Engineer: The target is a zinc finger CHC2-type domain-containing protein from Eubacteriales.

Target sequence: MEASKVIRKVHMDCPLCDKKHDVEERKRLASITIKGDKVDYEEHFFYCINADEEEREFETGAMANENLLNARNAYRVLHGLLTSEY

Starting nanobody: QVQLVESGGGLVQPGGSLRLSCAASGFTFSSFGMIWVRQAPGKGPEWIAYIYDSPILYRDDSTKGRFTISRDNAKNTLYLQMTSLKPEDTALYYCARALGLSRPTGYRGPGTQVTVSS

Predicted structure:
């Protein structure tokens, strides 16, 4: 797992610690296997320093959709297929 | 206190069906993606399916046509409908909060045993 980079801080009601605070938005180069092929893609997530050390990451629904799209597009590029923007 | 409690497991014959439930409490259920994972005796954990509101992701085609993940945010409950069960589906099934595609599981429940045998 590659090290993550902080993109910005977002002031929000954090679902991990149940407090409103500045939550780090981070990105990393991640990998997933799709149809037997390892695919690298840019993954975005939120990181809560207040949460238990074992579970400090979370995604919003919108963020999960973007991450899945990025992974699928990377798979399509690997196989010479058209990309999608959803 | 985050709590996840699975139910609905049991002994079933090959070809049978089961619906597993995962009751969640102690956190805002609708804010988290959820995942079902199974662990067969002597094997490592194997994730099955992952759900937010959208997207839904299934690990592989062999379970995709037989297993359906769903959730009811009003009831704080995650479900796994299993059909056409096979002996190789025998495992401890547990739910967890999903961290993301590359890190599938966080806090988990103790699991419910599914045994598929003649």
């Amino acid at each position: 797992m590659e090290a993550s980079k902080v993109i910005r801080k977002v002031h929000m009601d954090c679902p991990l610690c149940d407090k409103k605070h500045d939550v780090e938005e981070r990105k990393r180069l991640a990998s997933i296997t799709i149809k037997g092929d390892k695919v690298d893609y840019e993954e975005h997530f939120f990181y809560c320093i207040n949460a238990d050390e074992e579970e400090r990451e979370f995604e919003t629904g919108a963020m999960a959709n973007e991450n899945l799209l990025n992974a699928r597009n990377a798979y399509r590029v690997l196989h010479g297929l058209l990309t999608s923007e959803y | 206190q985050v709590q996840l409690v699975e139910s609905g497991g049991g002994l079933v014959q090959p070809g049978g069906s089961l619906r597993l439930s995962c009751a969640a409490s102690g956190f805002t259920f609708s804010s988290f993606g959820m995942i079902w994972v199974r662990q067969a005796p002597g094997k490592g954990p194997e994730w099955i399916a992952y759900i937010y509101d959208s997207p839904i992701l299934y690990r592989d085609d062999s379970t995709k046509g037989r297993f359906t993940i769903s959730r009811d945010n009003a009831k704080n409950t995650l479900y796994l409908q299993m059909t056409s069960l096979k002996p190789e589906d025998t495992a401890l099934y547990y739910c967890a909060r999903a961290l993301g595609l590359s890190r599938p599981t966080g806090y988990r429940g103790p699991g419910t045993q599914v045994t598929v045998s003649s």

Analyst: All structures and binding changes here are predictions, not measurements.

Engineer: With each chain numbered sequentially, does the binder mutant P55T+R97H+R103L+G106Y bind better than the start?

Analyst: No, predicted binding declines sharply. Originally, binder R97 and R103 form salt bridges with target E55 and E57, and binder P55 rests against target N65. The mutant cannot be placed reliably. Removing two arginines from an acidic loop's reach is a plausible cause.

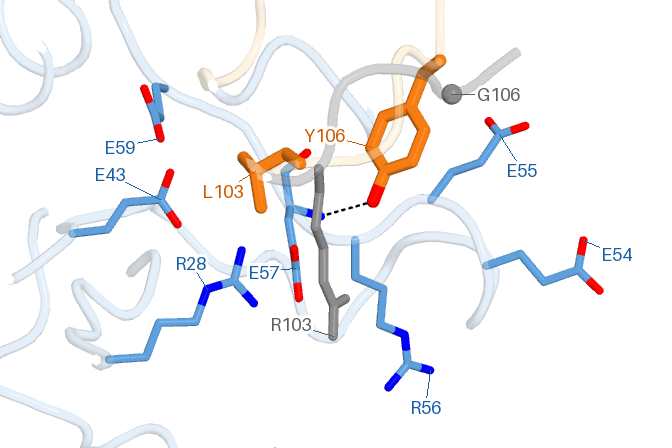
R103L and G106Y near target E55 and E57, with old side chains gray, new ones orange and target residues blue. Each close-up shows one of several predicted models, with close polar atoms joined by dashes; only those that persist from model to model count as bonds in the text.

Engineer: Does S31F+I56F improve binding, or is it a liability?

Analyst: It improves predicted binding and becomes the running best. Binder I56 had no stable contact, whereas F56 reaches target I32, I34 and L68. Binder residue 31 stays against target P15, and binder D53 gains a hydrogen bond to target N65. Covering more hydrophobic surface probably helps.

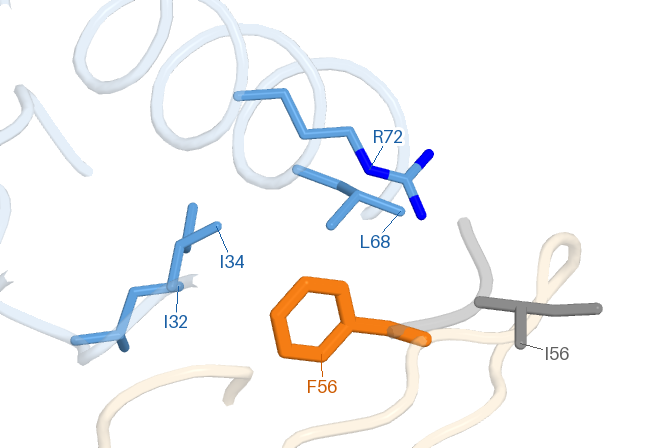
I56F near target I32, I34 and L68, with the old binder laid onto the new pose.

Engineer: What is the expected affinity change for Y52S+R97H+L101K?

Analyst: A large decrease. Binder Y52 lay along target E59, T60, G61 and A64, binder R97 paired with target E55, and binder L101 touched target I32 and L68. No dependable pose emerges, but serine likely covers too little surface, and lysine brings charge to a hydrophobic patch.

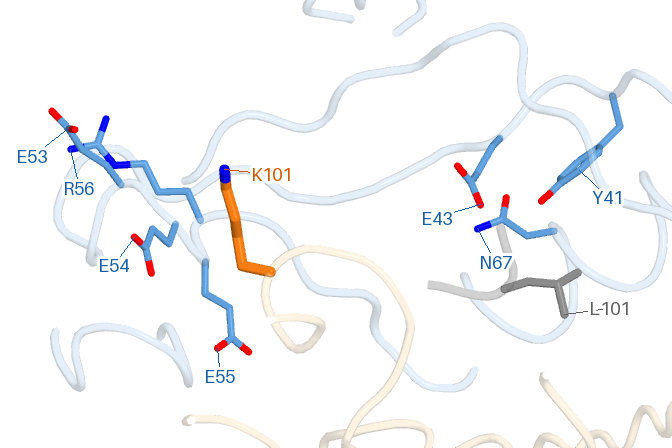
L101K laid onto the earlier pose, near target Y41, E43 and N67.

Engineer: Does F32I+D53Y+P55Y+S102H bind better than the running best?

Analyst: No, modelled binding falls steeply. Binder F32 covered target P15 and L16, while binder D53 and S102 hydrogen-bonded to target N65 and E43. Rings may fit poorly in place of those small polar groups, though the mutant's placement is too uncertain to tell.

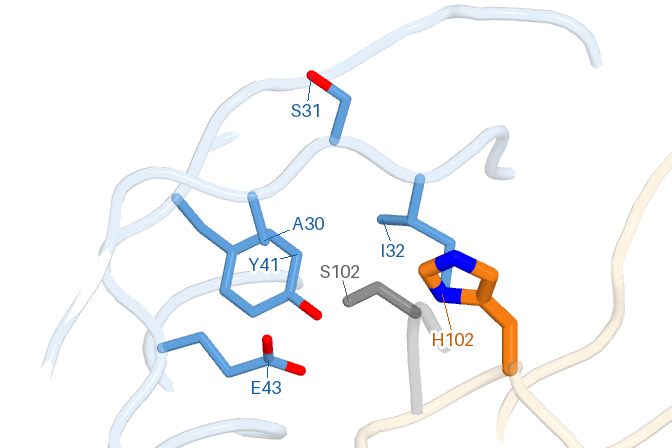
S102H near target I32, Y41 and E43.

Engineer: Is F31R+L99K+L101Y a help or a liability?

Analyst: A help in the predictions, so it carries forward. Each new side chain adds a hydrogen bond to the target's backbone: R31 to D13, K99 to E54 and Y101 to A64. The tyrosine also keeps leucine's contacts with target I32 and L68, and both positive charges plausibly suit their acidic surroundings. No substitution can be credited alone.

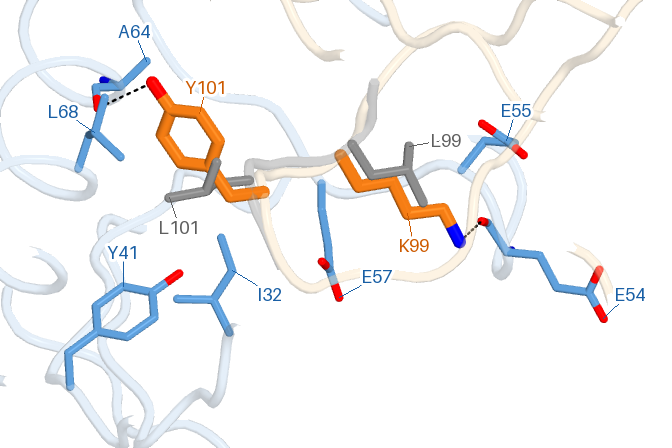
L101Y and L99K near target I32, E54, A64 and L68.

Engineer: How should affinity change with R31Y+Y101R+R103Y?

Analyst: A large decrease is expected. The binder loses R31's bond to target D13 and R103's salt bridge to target E57. Binder R101 still bonds to the backbone of target A64, but puts a charge beside target I32 and L68. New hydrogen bonds to target L29 and S31 apparently cannot compensate.

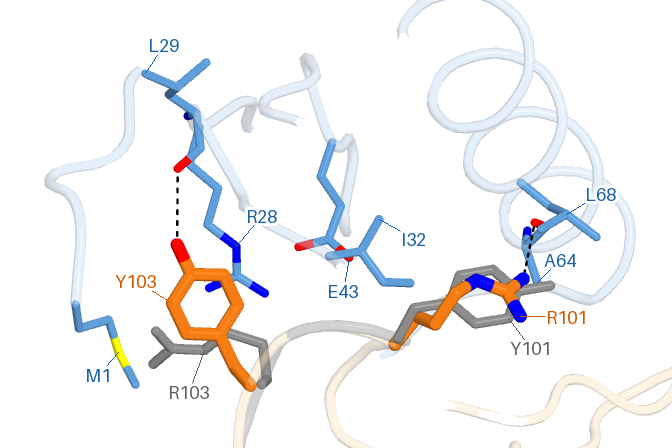
Y101R and R103Y near target R28, L29, I32 and A64.

Engineer: Is binding improved with Y58L+Y107N?

Analyst: No, it is predicted to decline. Binder residue 58 only grazes the target either way. Binder Y107 bonded to target D52 and lay against E55, whereas the asparagine just hydrogen-bonds to E55. Losing the ring's reach may outweigh contacts gained elsewhere.

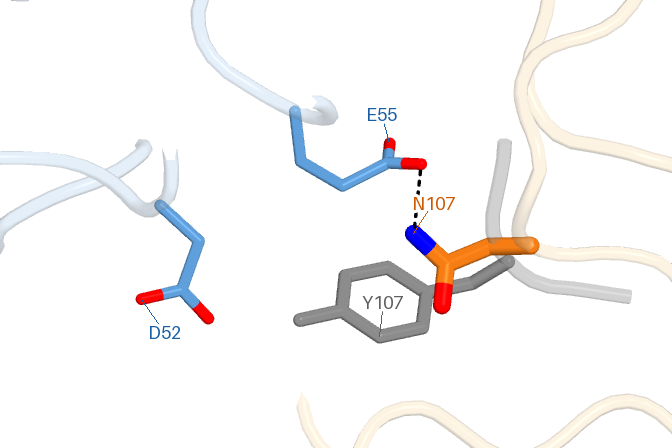
Y107N near target D52 and E55.

Engineer: Does Y52H+F56I+Y101L+T105S help or hurt?

Analyst: It helps computed binding and becomes the running best. Binder H52 preserves tyrosine's bond to the backbone of target E59, while binder D53 and P55 settle against the target helix at G61, A64 and N65. Yet binder I56 gives up packing, and L101 touches target Y41 but loses the bond to target A64. The contacts don't clearly explain the gain.

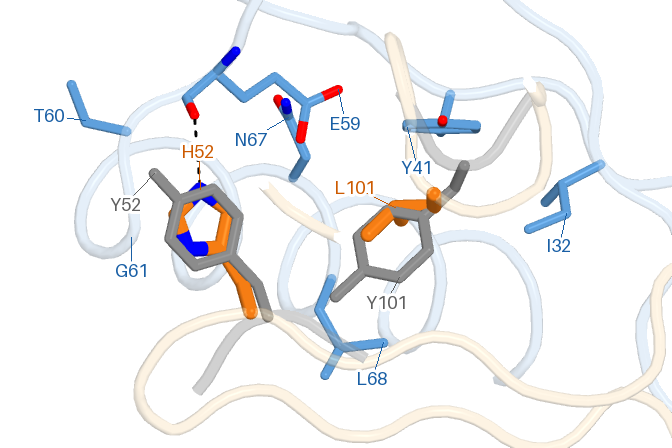
Y101L and Y52H near target I32, Y41, E59 and G61.

Engineer: What affinity change is expected from Y50H+P55V+L101Y?

Analyst: An increase, and all three are kept. Binder Y101 retains leucine's contacts, adds target A64, and hydrogen-bonds to target Y41 and, through its own backbone, target E59. Binder V55 meets target G61 and N65, while binder residue 50 stays marginal. Elsewhere, binder R31 gains salt bridges to target D13 and D18, and the binder's framework W47 reaches target L68, suggesting a better fit overall.

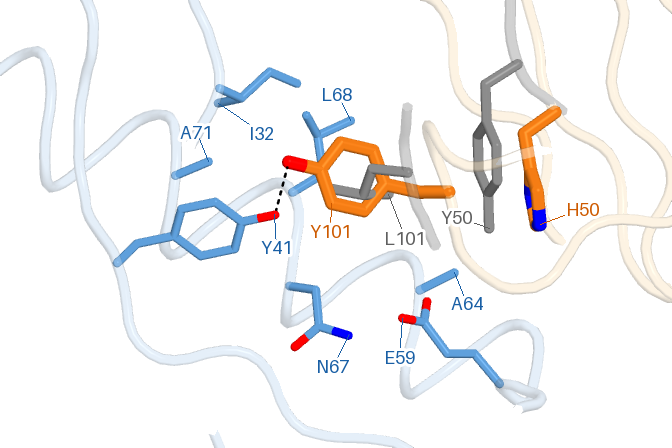
L101Y and Y50H near target Y41, E59 and A64.

Engineer: Does R31V+V55Y+Y58E+K99R improve on the running best?

Analyst: No, predicted binding is far weaker. Binder V31 still touches target P15 but cannot pair with D13 or D18. Binder E58 and R99 lose their predecessors' hydrogen bonds to target R72 and E54, while binder Y55 reaches nothing beyond valine's partners. The lost polar contacts are a likely cost.

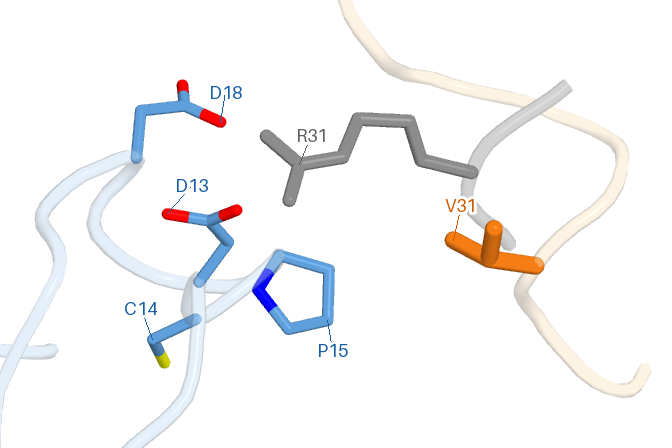
R31V near target D13, P15 and D18.

Engineer: Is H52E+Y101R+S105T+Y107S an improvement or a liability?

Analyst: A serious predicted liability. It removes three binder rings: H52 from target T60 and G61, Y101 from the patch around target I32, and Y107 from target E55. There is no trustworthy new pose, but charged or small replacements presumably cannot reproduce that packing.

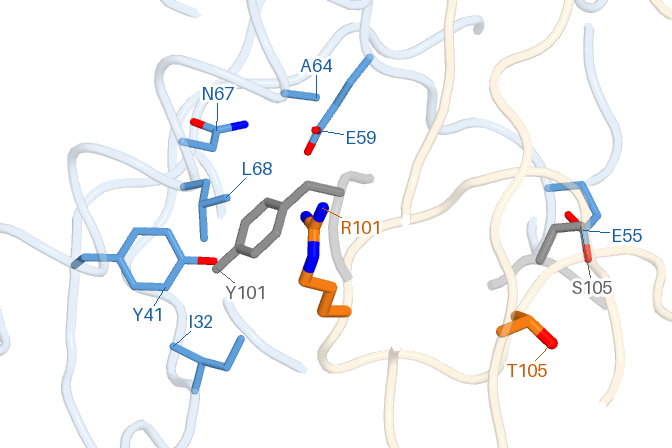
Y101R and S105T laid onto the earlier pose, near target I32, Y41 and E55.

Engineer: What should H52N+G100K+S102L+Y107R do to affinity?

Analyst: A large drop is computed. Binder K100 forms salt bridges with target E43 and E57, binder R107 forms one with target E55, and binder L102 enters the hydrophobic patch. However, the binder shifts, its K100 approaches the like charge of target R28, and its residues 47, 52, 55 and 57 lose helix contacts. Extra salt bridges seem a poor trade for that fit.

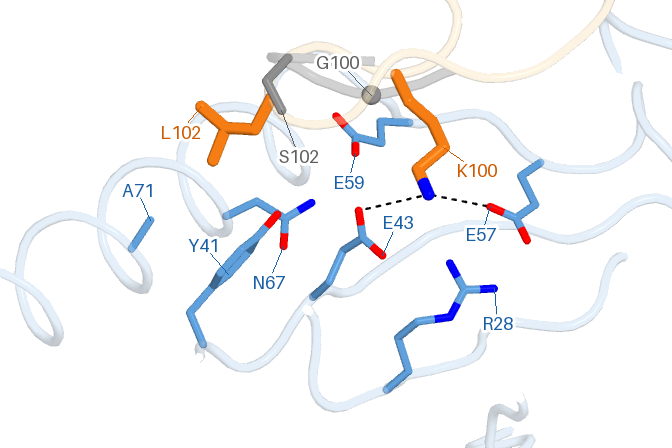
G100K and S102L near target R28, Y41, E43 and E57.

Engineer: Does R31L+F32Q+S102L bind any better?

Analyst: No, expected binding declines greatly. Leucine cannot replace binder R31's salt bridges, and glutamine puts a polar group where binder F32 covered target P15 and L16. This may loosen the hold on that loop, though the mutant has no reliable pose to confirm it.

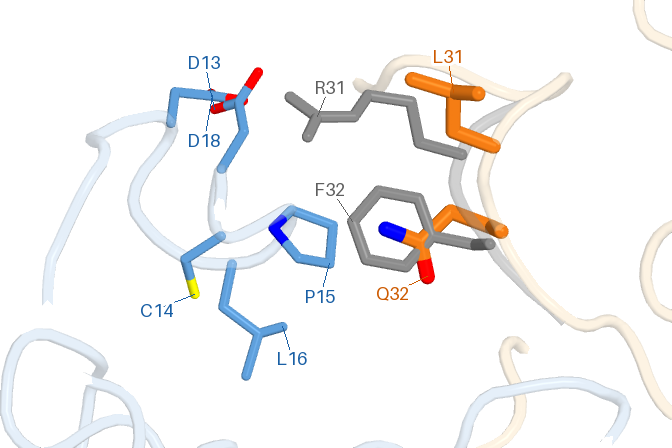
R31L and F32Q laid onto the earlier pose, near target D13, P15, L16 and D18.

Engineer: Does Y101D+S102K strengthen binding or weaken it?

Analyst: It weakens modelled binding severely. Binder D101 keeps a hydrogen bond to target Y41, but loses the ring's hydrophobic packing and sits near target E43 and E59, which probably repel it. Binder K102 leans on target I32 more than serine did, while binder V55 and L57 lose helix contacts.

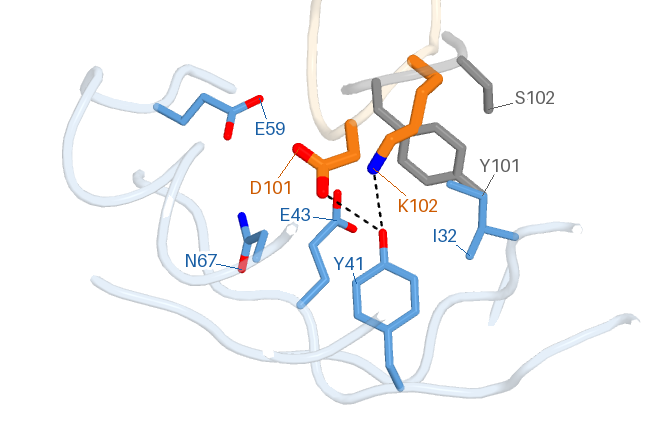
Y101D and S102K near target Y41, E43 and E59, with the old binder laid onto the new pose.

Engineer: What is the expected change for R31D+H50Y+V55F?

Analyst: A large decrease in affinity. Binder D31 reverses the charge that paired with target D13 and D18. Binder Y50 gains a bond to target E59 and binder F55 reaches target L68, but binder W47 and L57 lose helix contacts. Both charge reversal and added bulk may contribute.

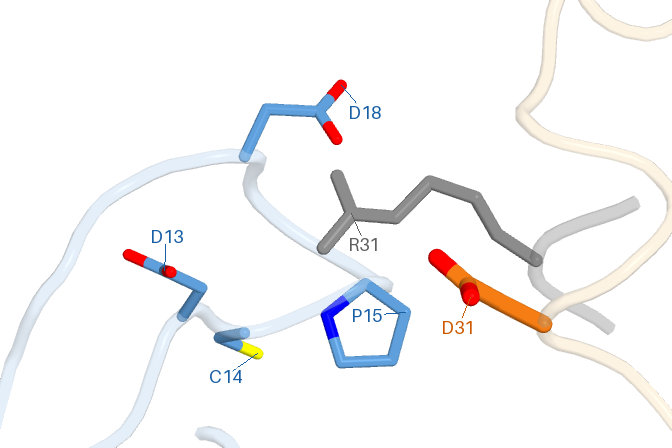
R31D near target D13, P15 and D18.

Engineer: Against the running best, is binding improved by R31F+Y101L+R103L?

Analyst: No, it is predicted to decline. Binder F31 and L101 keep much of the nonpolar packing, but binder L103 has no lasting contact and the pose moves. The salt bridges to target D13, D18 and E57 disappear, as does the hydrogen bond to target Y41, suggesting that packing alone cannot replace them.

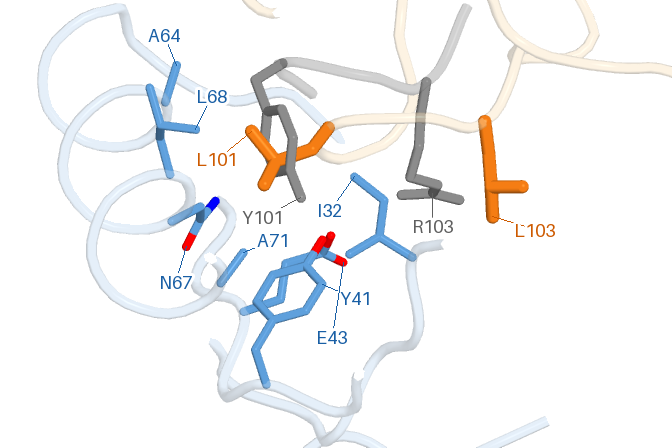
Y101L and R103L near target I32, Y41, E43 and L68.

Engineer: Which design is best overall?

Analyst: The one carrying S31R+Y50H+Y52H+P55V+L99K+L101Y+T105S. It is predicted to bind far better than the start, with a confidently modelled interface.

Final sequence: QVQLVESGGGLVQPGGSLRLSCAASGFTFSRFGMIWVRQAPGKGPEWIAHIHDSVILYRDDSTKGRFTISRDNAKNTLYLQMTSLKPEDTALYYCARAKGYSRPSGYRGPGTQVTVSS

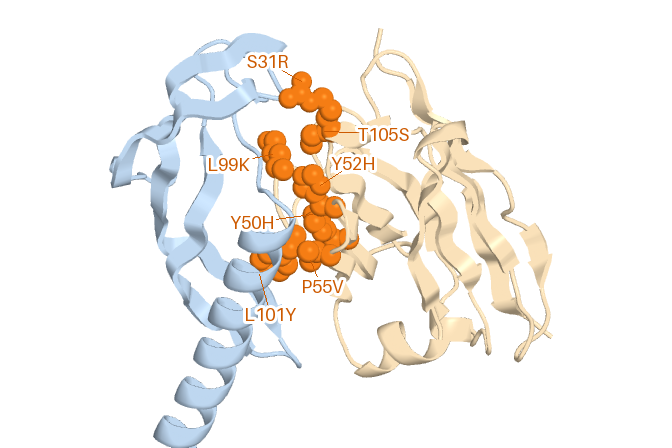
The final complex, with the target pale blue, the binder pale orange and side chains that differ from the start as orange spheres.

Engineer: What does this target want from a binder?

Analyst: Substitutions always came in groups, so individual preferences are inferred. At binder position 101, the predictions favor a large uncharged side chain against target I32, Y41 and L68. Leucine serves, and tyrosine adds hydrogen bonding. They favor binder R31 for target D13 and D18, beside binder F32 for target P15 and L16.

Along the target helix, they favor histidine or tyrosine at binder position 52 and a compact nonpolar residue at 55, supported by binder W47 and L57. Binder K99, R103 and Y107 suit the target's acidic loop around E54, E55 and E57.

They disfavor charge at binder position 101, giving up R31, R103 or Y107, and bulky replacements at 55 or 102, as well as new salt bridges that come at the expense of packing against the helix.